# Fitting a helical minibinder to an MmcQ/YjbR family protein

The surface this binder covers, on a bacterial MmcQ/YjbR family DNA-binding protein, has a hydrophobic middle built from tryptophan, valine and leucine side chains. Arginines line one edge and glutamates another, with a histidine and a short serine-containing loop alongside.

Target sequence: MGPDDVRILALMLPEAVAGAHSGNPDFRVGGRVFATLWVEEARVVLRLAPADQAALCEAEPDLFAPLDGAWGRRGWTNLDLDLCPEETLRAALLGAWRTTAPAELRAAYADLG

Starting binder, 86 residues: RRFFFFFESAEDIRDWLARVLRMFREYLREAARADDDDDDAFLFYQSFEFLRRRLRYLRTRALFMGDDGGIVAKLDRLMDRLDRVA

The predicted pose of the binder on its target:
Amino acid sequence: MGPDDVRILALMLPEAVAGAHSGNPDFRVGGRVFATLWVEEARVVLRLAPADQAALCEAEPDLFAPLDGAWGRRGWTNLDLDLCPEETLRAALLGAWRTTAPAELRAAYADLG
Amino acid sequence: RRFFFFFESAEDIRDWLARVLRMFREYLREAARADDDDDDAFLFYQSFEFLRRRLRYLRTRALFMGDDGGIVAKLDRLMDRLDRVA
């Protein structure tokens, strides 16, 4: 998958908006960041619940890895786009959105996937 | 397939260094104000790690190109400054 696929799939999620920090794209819901995009490195960083992070990193260690240090322990997770299937990217972005979205919005879209 | 940056001239490296220095100054200002749970602290830490990786890549390229302009020494000083901030 590529950077444009990340933009399309992230912005399809309810109330997701595009942002940027120091020229690097990010994606937000409820004013909070759920994903950052590192175009030059073919990499996405996802805000995941620590249990979801552990499951993904165990299941697909070639695609998912925690960030180093405290950010990784809080659930921030690298995803390598080069070999990432679309289905995997969709599910990961949805998981990050659900971790980050306000409770009311999350409840309104509980059947997204 | 990964995207790699190839610098074609010393001017390209100088332009990239100017961008890196601007990002580094922004990081210093925000690090003084952010707490550990703030999204801004996370975003600036990610930018800092990205800069570190880019500096290592630039250093490798400068060595390959013969480093006629002392670019390796400039990059080493900048990396030392980044390490002292972290």

All structures and outcomes here come from computational prediction, and none has been tested at the bench.

The starting binder docks mainly through its second helix. Its Phe42 sits among target Val45, Leu67, Trp71 and Trp76. Binder Asp39 forms salt bridges with target Arg32 and Arg47 and hydrogen-bonds to the backbone of target Val33. Further along, binder Phe50 rests on target Trp38, while binder Arg53 and Arg54 pair with target Glu41 and Glu40, respectively.

Mutations always refer to the binder. Each mutant is built on, and compared with, the best design so far, which I call the baseline.

## The second helix and the loop leading into it

Asp36→Tyr + Asp39→Glu + Phe42→Tyr ranks worse than the start and is dropped. The mutant has no reliable docked position, so only the old contacts offer clues. Glutamate keeps the charge of Asp39 but carries it one carbon further out, and tyrosine brings a hydroxyl into the hydrophobic site of Phe42. Either could spoil a close fit, as could replacing Asp36, whose backbone bonds to target Arg74.

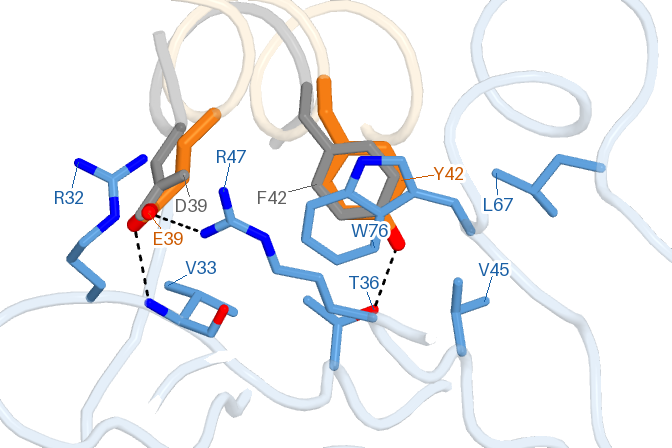
Phe42→Tyr and Asp39→Glu, with old side chains in gray, new ones in orange, and target residues including Arg32, Val45, Arg47 and Trp76 in blue. These views use one predicted model apiece and draw its polar contacts as dashes; the description keeps to bonds found in a majority of the models.

With Asp38→Glu + Ser47→Thr, predicted affinity rises, and this becomes the baseline. Binder Asp38 only grazes target Trp71, whereas the longer glutamate lies against that ring and forms a salt bridge with target Arg74. Binder Thr47, with its extra methyl, settles against target Ser22, and binder Glu30 gains contacts with target His21 and Ser22. Either mutation could be responsible.

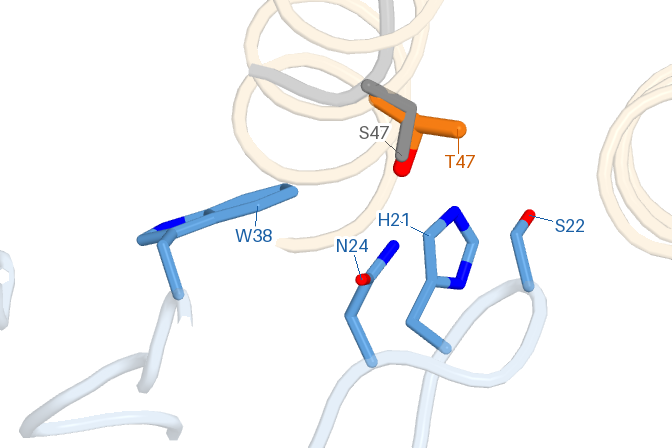
Ser47→Thr beside target His21, Ser22, Asn24 and Trp38.

Ala41→Gln + Phe44→Ile + Tyr57→Ser ranks about the same, so the baseline stays. Glutamine touches target Trp71 as alanine does, isoleucine gives up most of the phenyl ring's contact with target His21, and binder position 57 has no lasting contact either way. The ring at binder position 44 seems dispensable in this combination.

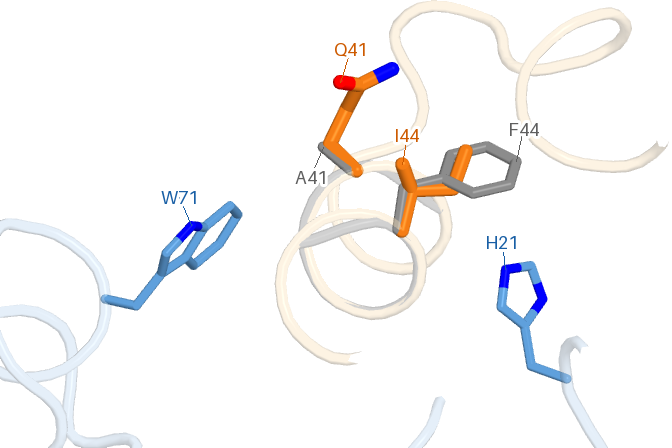
Ala41→Gln and Phe44→Ile with target Trp71 and His21.

Thr47→Val + Arg53→Phe + Arg54→Pro comes out far behind in the prediction, with no dependable binding mode. It removes the arginines that pair with target Glu41 and Glu40, along with a hydroxyl near target Ser22. Proline also lacks the backbone NH that a helix needs, so the damage may extend to the binder's own fold.

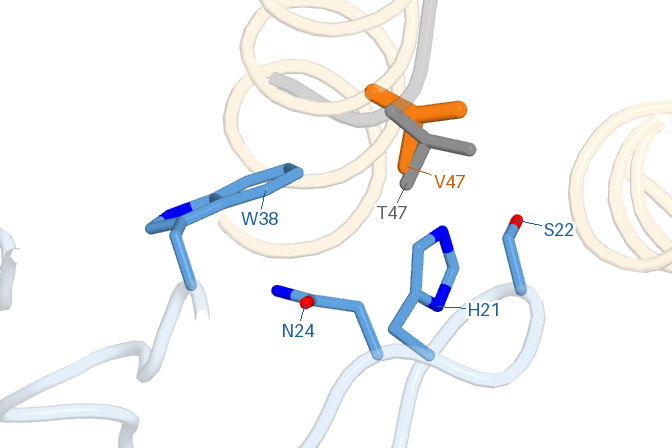
Thr47→Val near target His21, Ser22, Asn24 and Trp38.

For Arg2→Lys + Ala41→Ile + Leu43→Phe, predicted affinity falls sharply, and the binder's placement becomes uncertain. In the baseline, binder Arg2 has no steady partner, Ala41 meets target Trp71, and Leu43 fits against target His21 and Val33. Crowding by the larger isoleucine or phenylalanine is a plausible cause.

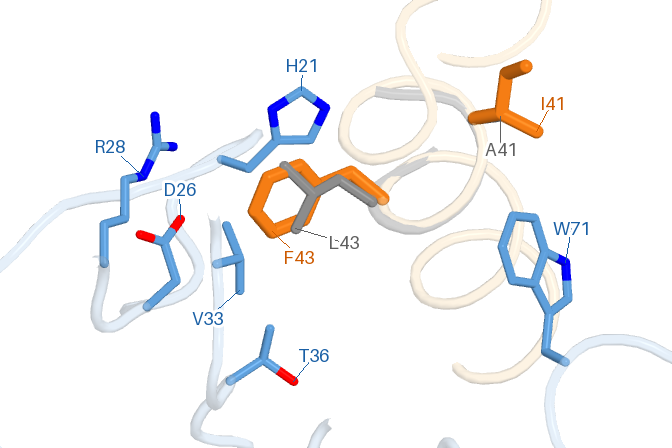
Leu43→Phe and Ala41→Ile among target residues including His21, Val33 and Trp71.

## The N-terminal loop, the acidic edge and the tryptophans

Phe5→Arg leaves predicted affinity about where it is and is not kept. Neither side chain holds a contact with the target. Some contacts elsewhere lapse, including the salt bridge from binder Arg54 to target Glu40, at no evident cost.

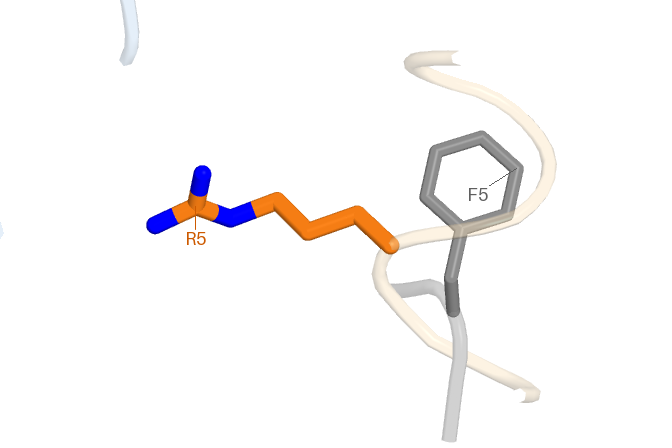
Phe5→Arg, with the old binder overlaid on the new pose and no target residue near enough to draw.

Phe5→Arg + Trp16→Tyr + Phe50→Tyr comes out ahead in the prediction, and all three carry forward. Binder Arg5 now pairs with target Glu40, which loses its bridge to binder Arg54 but gains packing from binder Tyr16. Binder Tyr50 keeps the old contacts with target Trp38 and Glu41, and binder Met23 reaches target Ser22 and Asn24. Since Phe5→Arg alone changes little, the gain probably needs at least one of the tyrosines.

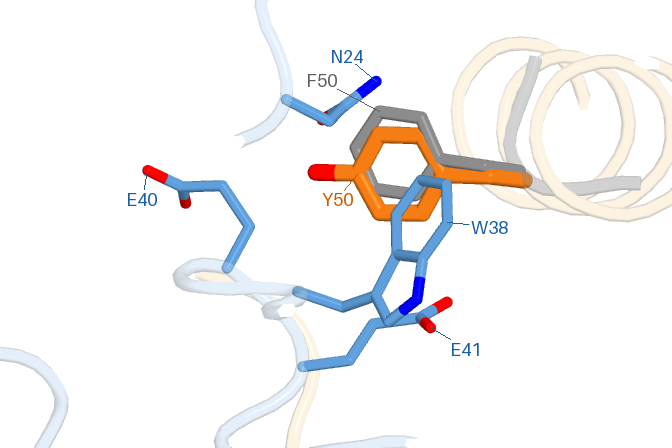
Phe50→Tyr with target Asn24, Trp38, Glu40 and Glu41.

Phe4→Asp makes no appreciable difference to the ranking, and the baseline stands. Swapping a ring for an acid is chemically drastic, but neither engages the target consistently from this loop position, which may be why it is tolerated.

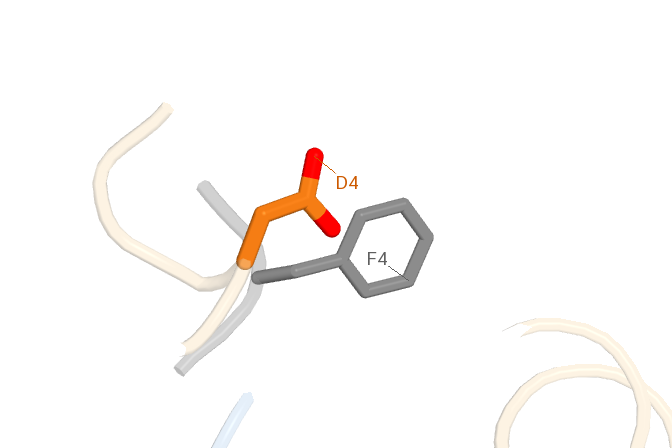
Phe4→Asp, with no target residue within drawing range.

Ala41→Gln ranks level with the baseline and is set aside. Both side chains lean on target Trp71, so there appears to be room for a longer, flexible residue, though the amide finds no new partner.

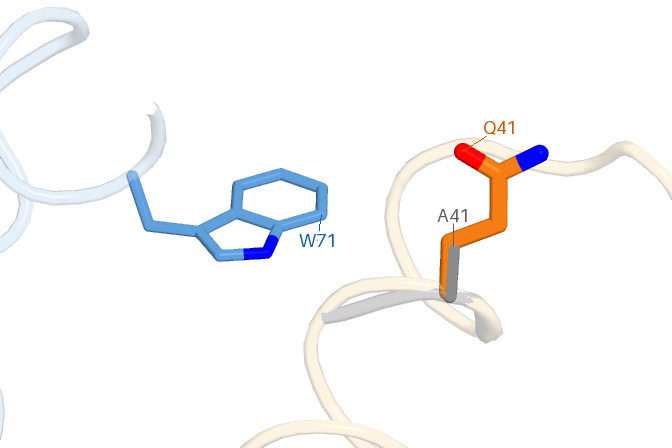
Ala41→Gln next to target Trp71.

## Both helices, from the serine loop to the charged edges

Tyr27→Phe ranks better and joins the baseline. As a lone mutation it earns the credit, but the contacts don't explain why, since either ring only brushes target Ser22. Perhaps losing the hydroxyl suits the binder's internal packing.

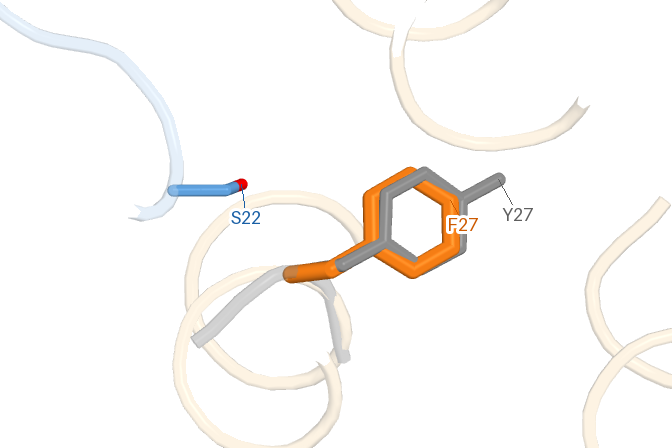
Tyr27→Phe near target Ser22.

Glu30→Thr + Tyr50→Leu + Arg54→Tyr brings a large fall in predicted affinity. Binder Glu30 hydrogen-bonds to target His21 and Ser22, which the shorter threonine hardly reaches. Leucine still covers target Trp38 and Glu41, but binder Tyr54 trades a salt bridge with target Glu41 for packing against Glu40, and binder Arg5 loses its bridge too. The lost polar interactions are the likeliest explanation, though their individual costs can't be separated.

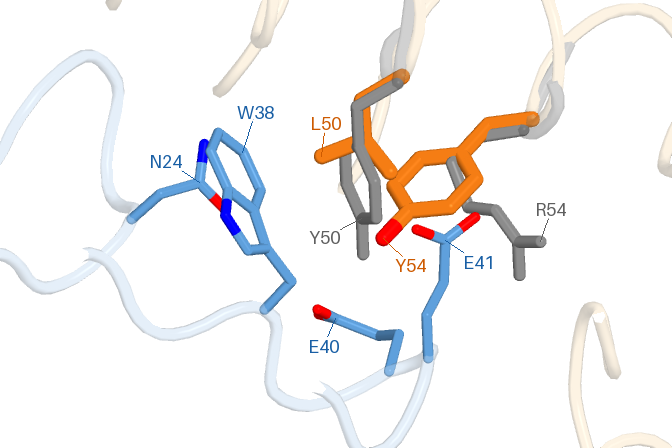
Tyr50→Leu and Arg54→Tyr facing target Asn24, Trp38, Glu40 and Glu41.

Tyr16→Phe + Tyr45→Met comes out behind in the prediction. Phenylalanine makes fuller contact with target Glu40, while methionine largely loses touch with target Trp71. Binder Arg19 gains a salt bridge to target Glu40 as binder Arg5 and Arg54 lose theirs. The cost could lie in the missing aromatic packing or in this reshuffled acidic edge.

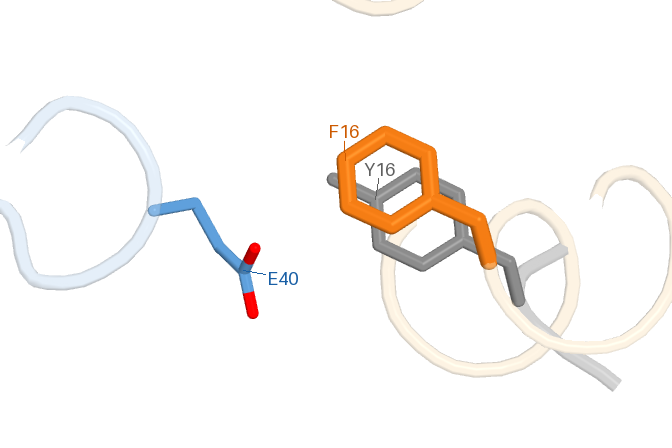
Tyr16→Phe beside target Glu40.

Glu30→Ile + Glu38→Met + Asp39→Leu ranks far worse, and no convincing complex emerges. In the baseline, these acids bond to the target's serine loop and pair with its Arg32, Arg47 and Arg74. Hydrophobic replacements can do neither job, and would probably cover polar target groups without making up for the water they displace.

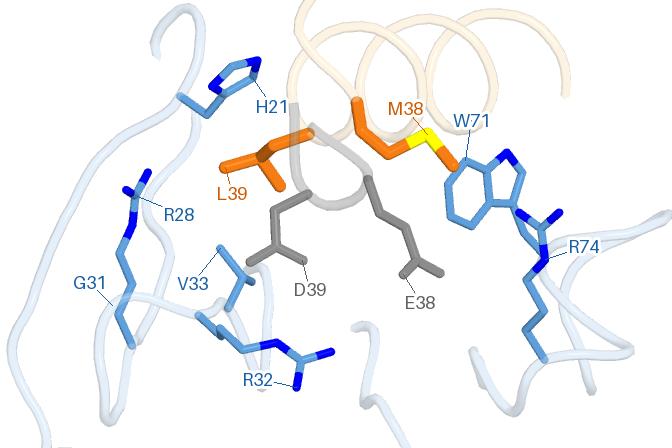
Asp39→Leu and Glu38→Met with target residues including Arg32, Val33, Trp71 and Arg74.

With Glu11→Arg + Met23→Gln + Asp35→Thr, predicted affinity rises, giving a new baseline. Where methionine simply rests against target Ser22 and Asn24, the similarly sized glutamine hydrogen-bonds to Asn24 and to the backbone of Ser22. That is the most visible explanation. Binder positions 11 and 35 make no persistent contact, but their mutations shift the net charge and could also contribute.

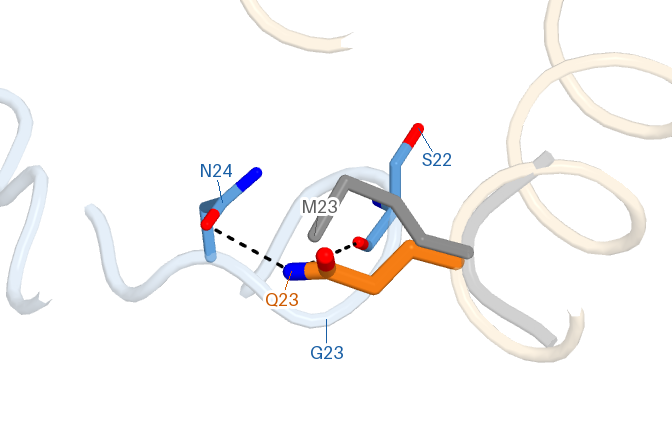
Met23→Gln alongside target Ser22, Gly23 and Asn24.

## The central pocket and its periphery

Phe42→Arg + Tyr50→Phe + Arg53→Asp lands far behind in the prediction and cannot be placed on the target with confidence. Arginine puts a charge where Phe42 fills the hydrophobic pocket, and aspartate would turn an attraction to target Glu41 into repulsion. Both look more harmful than returning binder position 50 to its original phenylalanine.

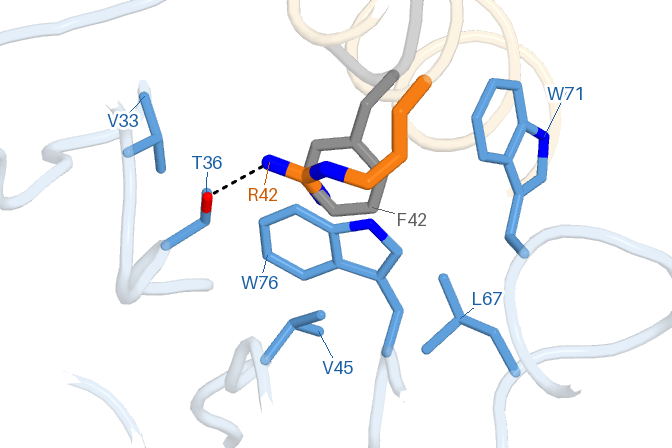
Phe42→Arg amid target residues including Val45, Leu67, Trp71 and Trp76.

Phe4→Leu + Glu26→Val + Asp39→His ranks worse. Histidine lies against target Arg32, Val33 and Trp76, but lacks the aspartate's salt bridge and backbone hydrogen bond. Valine still touches target Ser22 while losing the bond to the backbone of Gly23, and leucine finds no steady partner. Binder Glu38 also switches from target Arg74 to Arg47. Packing seems a poor substitute for the lost polar bonds.

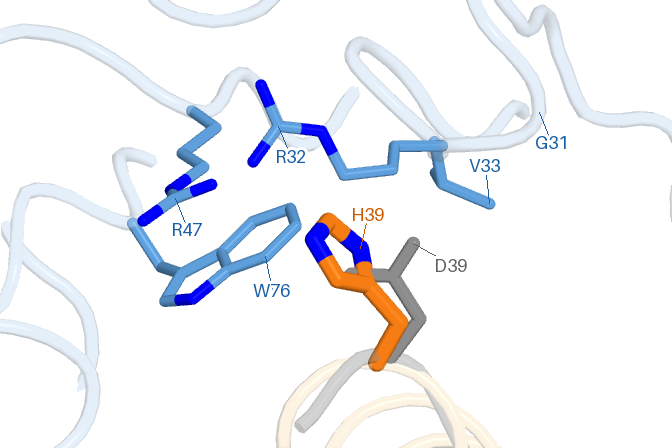
Asp39→His with target Gly31, Arg32, Val33, Arg47 and Trp76.

Arg1→Ser + Phe4→Asp + Ala41→Gln comes out ahead in the prediction and is kept. The serine only skims target Asp82, the aspartate is just as marginal at target Glu40, and the glutamine stays on target Trp71. Binder Tyr16 gains a hydrogen bond to target Glu40. Phe4→Asp and Ala41→Gln each change little on an earlier baseline, which suggests a role for Arg1→Ser or for the combination, without settling which.

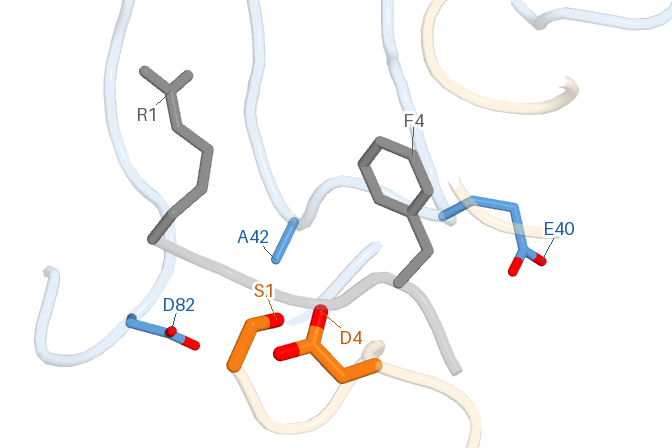
Arg1→Ser and Phe4→Asp near target Glu40, Ala42 and Asp82, with the old binder overlaid on the new pose.

## The whole interface

That last mutant is the best design overall. It ranks far better than the start, and its interface is predicted with confidence.

Final binder: SRFDRFFESARDIRDYLARVLRQFREFLREAARATDDEDDQFLFYQTFEYLRRRLRYLRTRALFMGDDGGIVAKLDRLMDRLDRVA

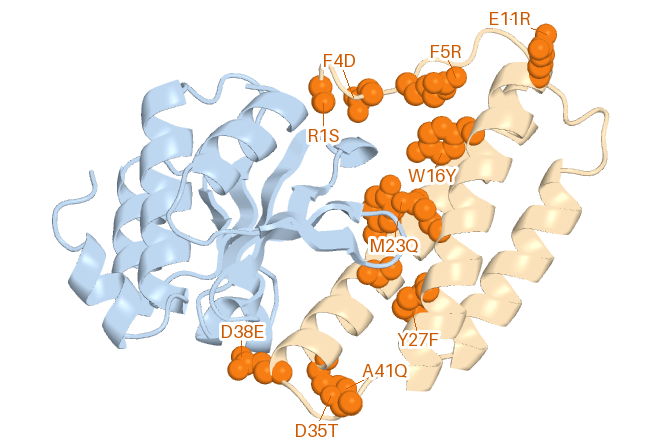
The final complex, with the target in pale blue, the binder in pale orange, and side chains that differ from the start as orange spheres.

In the middle of the site, the predictions favor a plain phenyl ring at binder position 42, set among target Val45, Leu67, Trp71 and Trp76. Around it, the best design keeps Leu43 on target His21, Tyr45 on target Trp71 and Tyr50 on target Trp38.

At the edges, they favor complementary charge. Binder Asp39, supported by Asp37 and Glu38, faces the target's arginines, while binder Arg53 and Arg54 pair with target Glu41 and binder Tyr16 hydrogen-bonds to target Glu40. The stretch from target His21 to Asn24 suits long polar side chains, here binder Gln23, Glu26 and Glu30, with phenylalanine preferred to tyrosine at neighboring binder position 27.

The predictions argue against a charge or hydroxyl in the central pocket, extra bulk at binder position 43, proline in the second helix, and hydrophobic replacements for the binder's charged contacts. Every mutant that replaces binder Asp39 or Phe42 ranks worse, even with a close chemical relative. These warnings all come from mutants with several mutations, so the broad pattern is firmer than the verdict on any one substitution.